Redesigning a nanobody against a putative gamma-glutamylcyclotransferase

The nanobody covers a patch of loops and helices on its target, a putative gamma-glutamylcyclotransferase from Rhodospirillales. This surface mixes aromatic rings, charged side chains and exposed backbone.

Target sequence: MADAEQPAGGTVTMAFFFYGTLMDSKVLARIAGETVSPACMETAIIEGYRRVYVAGAWYPMLVAAAGGRVEGRLVHGLGRRAADAIVRYEGGGYVQRQVTVETASRGPVPAWTFMARPGVEASAEEWRLDSWRRRHKKRYLRLTEAGLEE

Starting nanobody: EVQLQASGGGFVQPGGSLRLSCAASGYTLGFYAVGWFRQAPGKEREFVSAIGSSGGGGTYYADSVKGRFTISRDNSKNTVYLQMNSLRAEDTATYYCAPGPGGILKLLLGPYDYWGQGTQVTVSS

Predicted starting complex, target first:
Amino acid sequence: MADAEQPAGGTVTMAFFFYGTLMDSKVLARIAGETVSPACMETAIIEGYRRVYVAGAWYPMLVAAAGGRVEGRLVHGLGRRAADAIVRYEGGGYVQRQVTVETASRGPVPAWTFMARPGVEASAEEWRLDSWRRRHKKRYLRLTEAGLEE
Amino acid sequence: EVQLQASGGGFVQPGGSLRLSCAASGYTLGFYAVGWFRQAPGKEREFVSAIGSSGGGGTYYADSVKGRFTISRDNSKNTVYLQMNSLRAEDTATYYCAPGPGGILKLLLGPYDYWGQGTQVTVSS
């Protein structure tokens, strides 16, 4: 009997909210293995959190903070392969969770995001994308261009 | 805090081999990517190799060690190993290991400086 399963490479139906290094479109494209159209991206805000460095790392996590707001990137239209690559990038110290994010275009919408597991230690220092871009992005893109075995 | 212990260093002649160990206590290392870094006197810490979590992620090697070093994981011992073969004088350094809750590509985002002592590897005739 022929398999009536969905076509290979189908689009993931719920958007992703990125609040860290994947807000950068070049990093996202490198990790996802596909270019994401600007038309599939918009600014979004998650409420009730602040964004800080993971202790000892140059990438962030969200921690609960009453009244806090974190600006990030809502991305639609990622394929299954891209979503899987993103899960591998985020790693076992993070879990995929459904959250509500605020958008200018449609107000609150559901999205997937990646929350650090209990036990991952936060630092007190706020993480900012522009700081990461200045200090680390060029070297990071160079390193991920060469020799990665997955 | 997360605590890792690097061990297995020593003195070896050029061409020799050593195996370094990175062991964790108090948590399950298999959920983390683990990276090896090294620092020679007067130089900045540099990336050597990384291995992904047990759920996948593969391995990565700096060009300077590719083909000579092999990283591996033994979850039954909660330990990651770095097998170093064909050692050269320029491999002389203190070696450190660090876990990352992110995958291997996140480990490449930078060093993890807040853990334990390293282990000294000295390659000299």

All structures and outcomes here are computed predictions, with no binding measured. Numbering runs sequentially along each chain, and residues belong to the binder unless marked as the target's.

Initially, CDR3, the third binding loop, makes most of the contacts. Each variant is compared with the best so far, called the working design.

Q: Does Gly102Val, in CDR3, damage the interface?

A: Yes, predicted binding suffers. Gly102 lies lightly against target Tyr59, Tyr94 and Tyr89 through Gly91, and with valine the binder cannot be placed reliably. The loop as it stands may accommodate a branched side chain poorly.

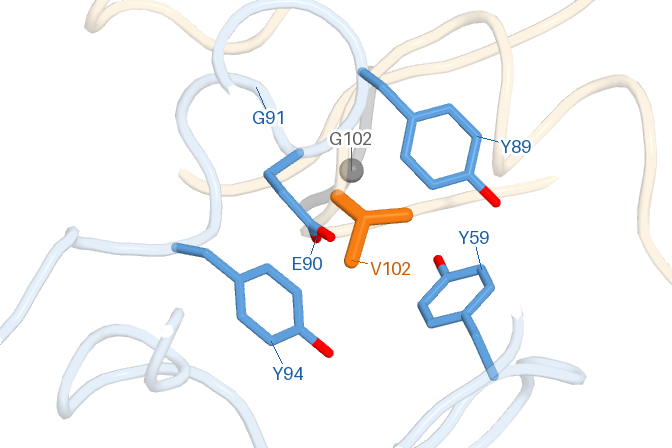
Gly102Val, with the old residue gray, the new one orange, and target residues including Tyr59 and Tyr94 blue. These views use one predicted model apiece and draw its polar contacts as dashes; only those that persist from model to model count as bonds in the text.

Q: Would adopting Ile104Phe and Tyr112Glu, both in CDR3, improve the working design?

A: No, a setback is predicted. Ile104 only grazes target Leu148, as Tyr112 does target Gly56. The variant has no dependable binding position, and these faint contacts do not explain why.

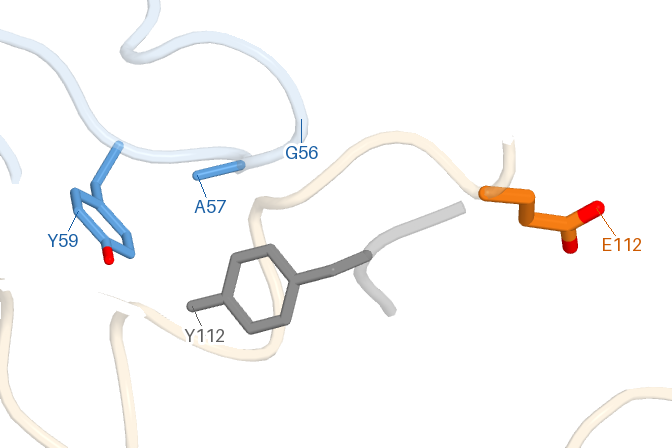
Tyr112Glu, overlaid on the earlier pose, near target Gly56, Ala57 and Tyr59.

Q: True or false: Thr59Val in CDR2 with Leu109Pro in CDR3 strengthens binding.

A: True, modelled binding improves. Leu109 rests against target Tyr59, Trp132 and Tyr140, whereas proline meets target Trp58, Tyr140 and Leu143. Position 59 gives up a marginal contact with target Glu149. The backbones of Gly102, Gly103 and Tyr112 gain hydrogen bonds to target Tyr59, Glu90 and Gly56, respectively, suggesting a reseated loop. Both swaps are kept, though neither can claim the credit alone.

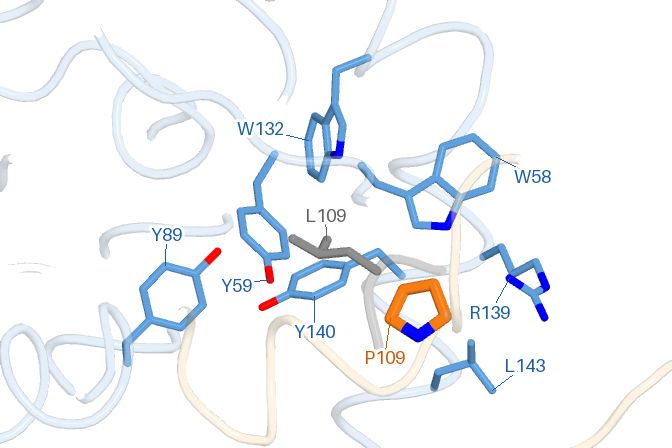
Leu109Pro among target Trp58, Tyr59, Trp132, Tyr140 and Leu143.

Q: True or false: with Pro101His in CDR3, the nanobody no longer binds as well.

A: True, it is predicted to bind far less well. Pro101 nestles against target Val54, Tyr59, Tyr94 and Val120 and shares a backbone hydrogen bond with target Gly93. Histidine yields no trustworthy complex, perhaps because this spot needs proline's compact ring and restrained backbone.

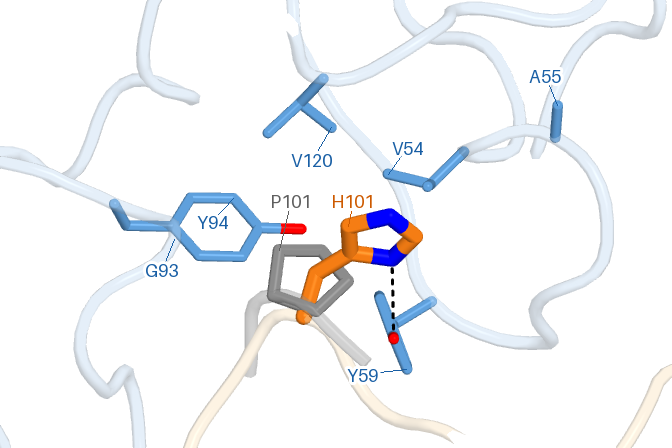
Pro101His beside target Val54, Tyr59, Gly93, Tyr94 and Val120.

Q: Is the variant with Tyr32Gly in CDR1 and Gly103Leu in CDR3 a poorer binder?

A: Yes, far poorer in the prediction, with its placement uncertain. Tyr32 merely brushes target Gly119 and Val120, but Gly103 hydrogen-bonds backbone to backbone with target Tyr89 and Glu90. Leucine may obstruct that close approach, although removing the tyrosine could also matter.

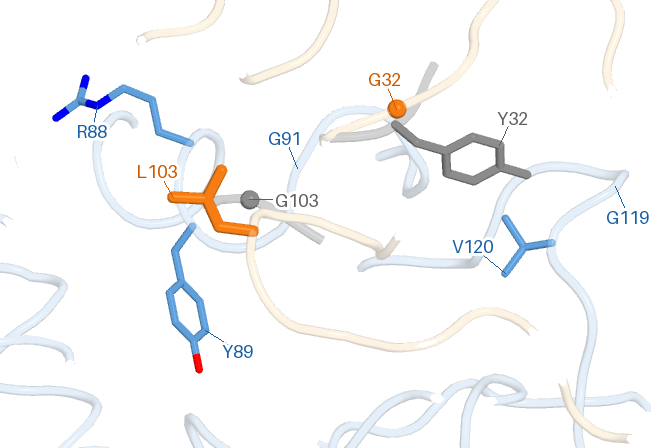
Gly103Leu and Tyr32Gly, overlaid on the earlier pose, with target Tyr89, Gly91 and Val120.

Q: Does Tyr112Arg harm the interface?

A: No, it likely benefits binding, and it joins the working design. Arginine retains tyrosine's packing against target Gly56, Ala57 and Trp58 and the backbone bond to that glycine. It adds contact with target Tyr53 and a salt bridge to target Glu125. These gains plausibly outweigh trading a hydrogen bond to target Arg135 for a repulsion between like charges. Elsewhere, Tyr60 gains a bond to target Leu143's backbone, while Phe31 loses one to target Gly93.

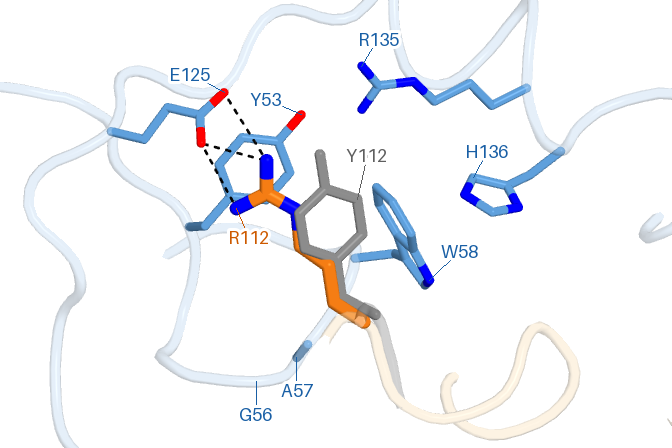
Tyr112Arg with target Tyr53, Trp58, Glu125 and Arg135.

Q: Would moving to Val59Thr plus Gly102Val be an improvement?

A: No, a large setback is computed, with no reliable pose. Val59 has no lasting target contact, while Gly102's backbone bonds to target Tyr59. The earlier result casts suspicion on valine at 102, but this pair does not isolate it.

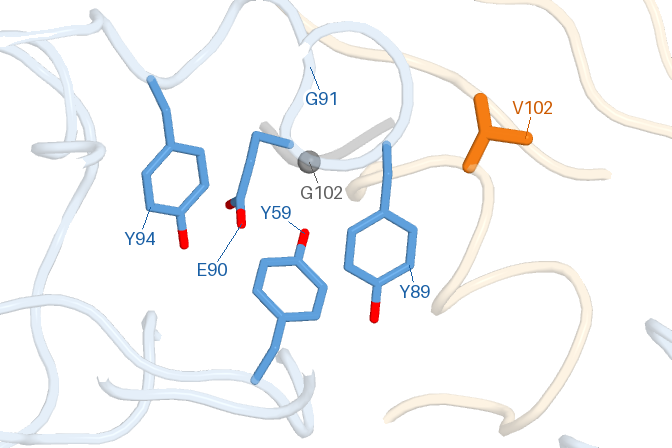
Gly102Val, overlaid on the earlier pose, near target Tyr59, Glu90 and Tyr94.

Q: True or false: Gly103Phe with Leu105Ala, also in CDR3, tightens binding.

A: False; predicted binding gets much weaker, and the docking is uncertain. Leu105 lies against target Ile31, Tyr89 and Thr144, with a backbone bond to target Tyr140. Alanine would shrink that hydrophobic contact, while phenylalanine could disturb Gly103's backbone pairing. Either may be responsible.

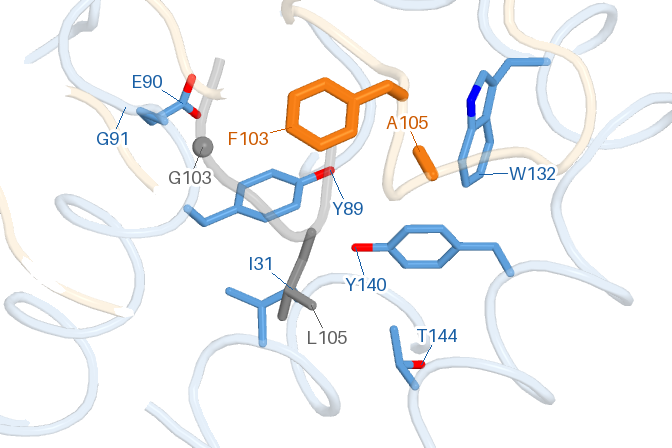
Leu105Ala and Gly103Phe, overlaid on the earlier pose, with target Ile31, Tyr89, Glu90 and Tyr140.

Q: True or false: with Gly102Val alone, the current working design binds less well.

A: True, modelled binding falls sharply and no convincing complex forms. Since Val59 is untouched, the swap at 102 suffices to do harm in this loop, possibly by upsetting the backbone bond to target Tyr59.

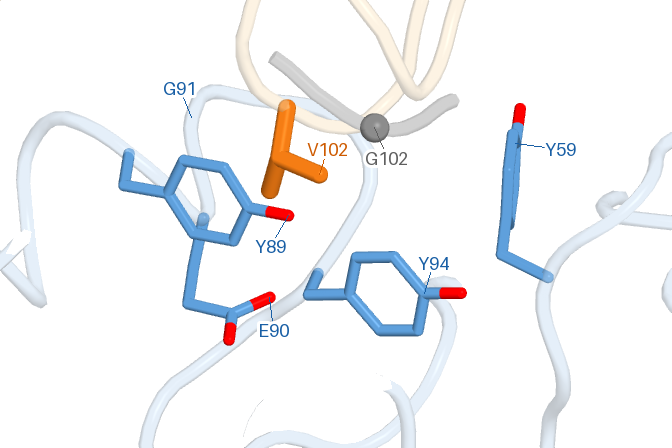
Gly102Val facing target Tyr59, Tyr89 and Tyr94.

Q: Is the variant with Gly56Val in CDR2 and Pro109Leu a poorer binder?

A: No, it is predicted to be better, and both swaps carry forward. Position 56, previously without a stable contact, now leans on target Arg88 and Gly91. Pro109 touches target Trp58 and His136, while the restored leucine reaches target His136, Arg139 and Tyr140. Extra buried surface may explain the gain, but each swap's share is unknown.

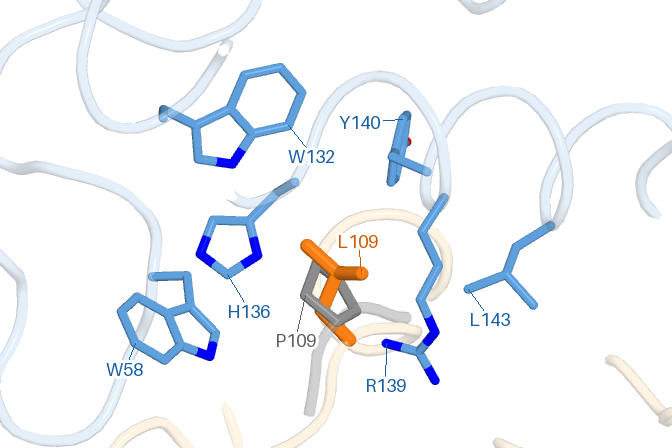
Pro109Leu among target Trp58, His136, Arg139 and Tyr140.

Q: Does Gly102Asn damage the interface?

A: Yes, binding likely suffers greatly. Asparagine hydrogen-bonds to the backbone of target Glu90 and Gly93, replacing glycine's bond to target Tyr59. Although packing grows around target Leu143 and Trp132, Pro101 leaves target Tyr59 and Val56 leaves target Arg88. The new bonds may not repay the cost of shifting the loop and stripping water from an amide.

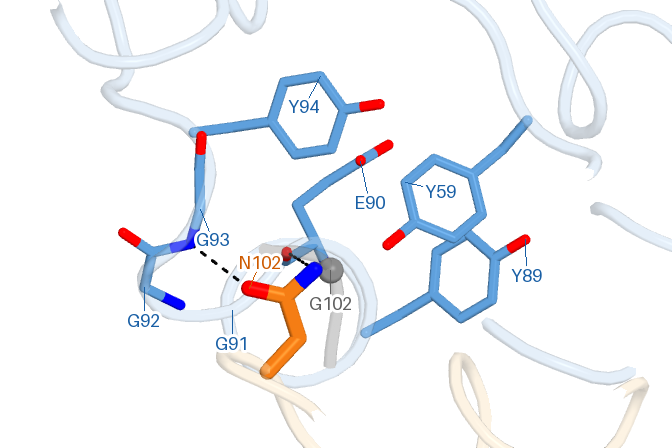
Gly102Asn with target Tyr59, Glu90 and Gly93.

Q: Would taking up Lys106Val and Asp113Tyr, both in CDR3, improve the binder?

A: No, the prediction is a major setback. Valine preserves lysine's contact with target Tyr59 and Tyr89 but cannot form its salt bridge to target Glu90. Tyr113 settles against target Gly56, which aspartate only skims. The lost charge pair is a plausible cause, though it is not tested separately.

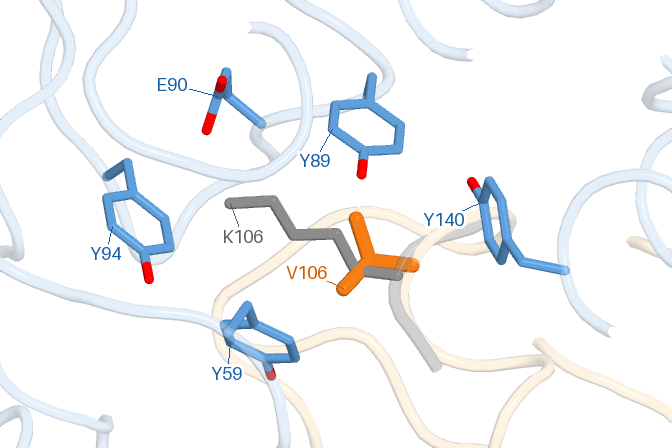
Lys106Val beside target Tyr59, Tyr89 and Glu90.

Q: True or false: Val56Ser with Arg112Phe strengthens binding.

A: False; computed binding is far weaker. Serine scarcely reaches target Arg88, where valine fits snugly. Phenylalanine keeps only target Trp58 among arginine's partners, forfeiting the salt bridge to target Glu125 and the backbone bond to target Gly56. Both losses may contribute.

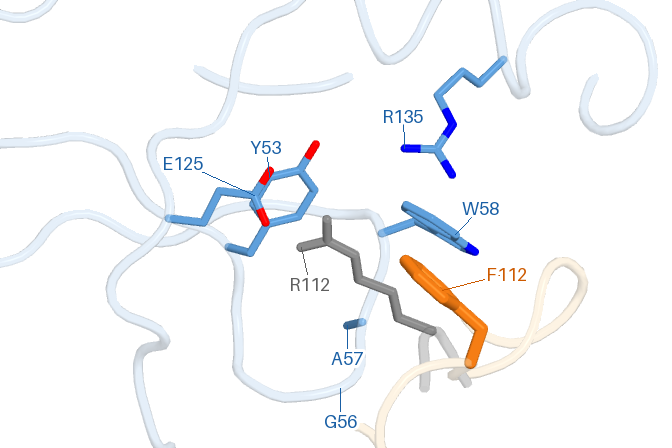
Arg112Phe with target Gly56, Trp58 and Glu125.

Q: True or false: with the CDR3 swaps Gly100Phe and Gly102Val, binding falls below that of the working design.

A: False; it is predicted to bind better, and both swaps stay. Val102 now packs against target Tyr59 and Tyr94 in place of glycine's hydrogen bond. Pro101 gains a backbone bond to target Gly92 but leaves target Tyr59, Gly103 loses its bond to target Glu90, and Leu109 picks up target Trp132. Phe100, like glycine, hardly contacts target Tyr59, so it may help by shaping the loop to accept valine. However, positions 56 and 109 also differ from the last time valine was tried.

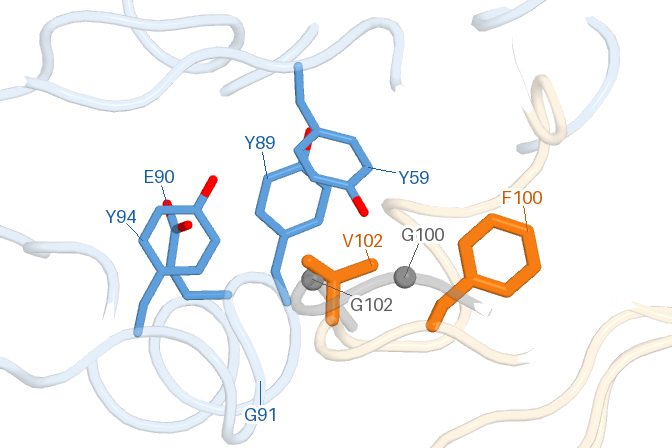
Gly102Val and Gly100Phe near target Tyr59, Glu90 and Tyr94.

Q: Is the Val102Pro, Leu105Met variant a poorer binder?

A: Yes, it is expected to be much poorer, and its position on the target is unresolved. The swaps replace valine against target Tyr59 and Tyr94, and leucine against target Ile31, Tyr89 and Leu148. Proline may distort the backbone, or flexible methionine may fit less neatly.

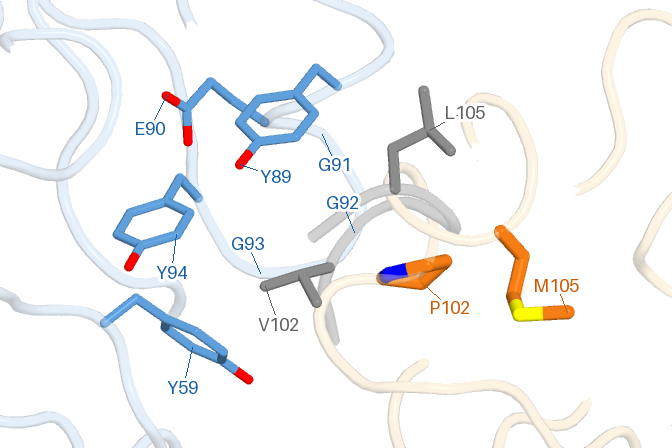
Val102Pro and Leu105Met with target Tyr59, Tyr89 and Tyr94.

Q: Does Phe100Ile hurt the interface?

A: Yes, predicted binding suffers badly, leaving no credible pose. Phenylalanine's slight contact with target Tyr59 cannot explain this. Position 100 probably supports the loop's shape, which isoleucine, branching close to the backbone, may fail to maintain.

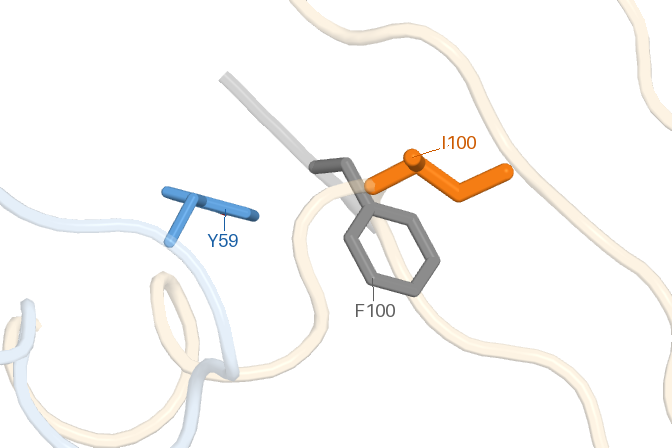
Phe100Ile, overlaid on the earlier pose, near target Tyr59.

The best design overall carries Gly56Val, Thr59Val, Gly100Phe, Gly102Val and Tyr112Arg, with leucine restored at 109. Its interface is confidently modelled, and it is predicted to bind far better than the starting nanobody.

Final sequence: EVQLQASGGGFVQPGGSLRLSCAASGYTLGFYAVGWFRQAPGKEREFVSAIGSSGVGGVYYADSVKGRFTISRDNSKNTVYLQMNSLRAEDTATYYCAPFPVGILKLLLGPRDYWGQGTQVTVSS

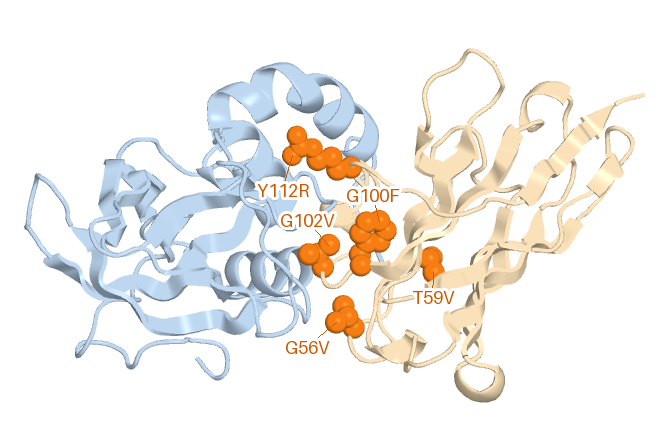
The final complex, with the target pale blue, the binder pale orange and side chains that differ from the start as orange spheres.

The predictions favor a CDR3 that pairs its backbone with the target's: Pro101 with target Gly92 and Gly93, and Gly103 with target Tyr89. Hydrophobic Val102, Leu105 and Leu109 cover the target's aromatic rings, although valine at 102 succeeds only alongside Phe100. Long, positive side chains at 106 and 112 combine packing with salt bridges to target Glu90 and Glu125. Outside CDR3, Val56 meets target Arg88, and framework Phe47 and Tyr60 engage target Leu143.

The predictions disfavor histidine at 101, asparagine at 102 and isoleucine at 100. Paired swaps also caution, less conclusively, against adding bulk at 103, replacing Leu105 or removing either positive charge.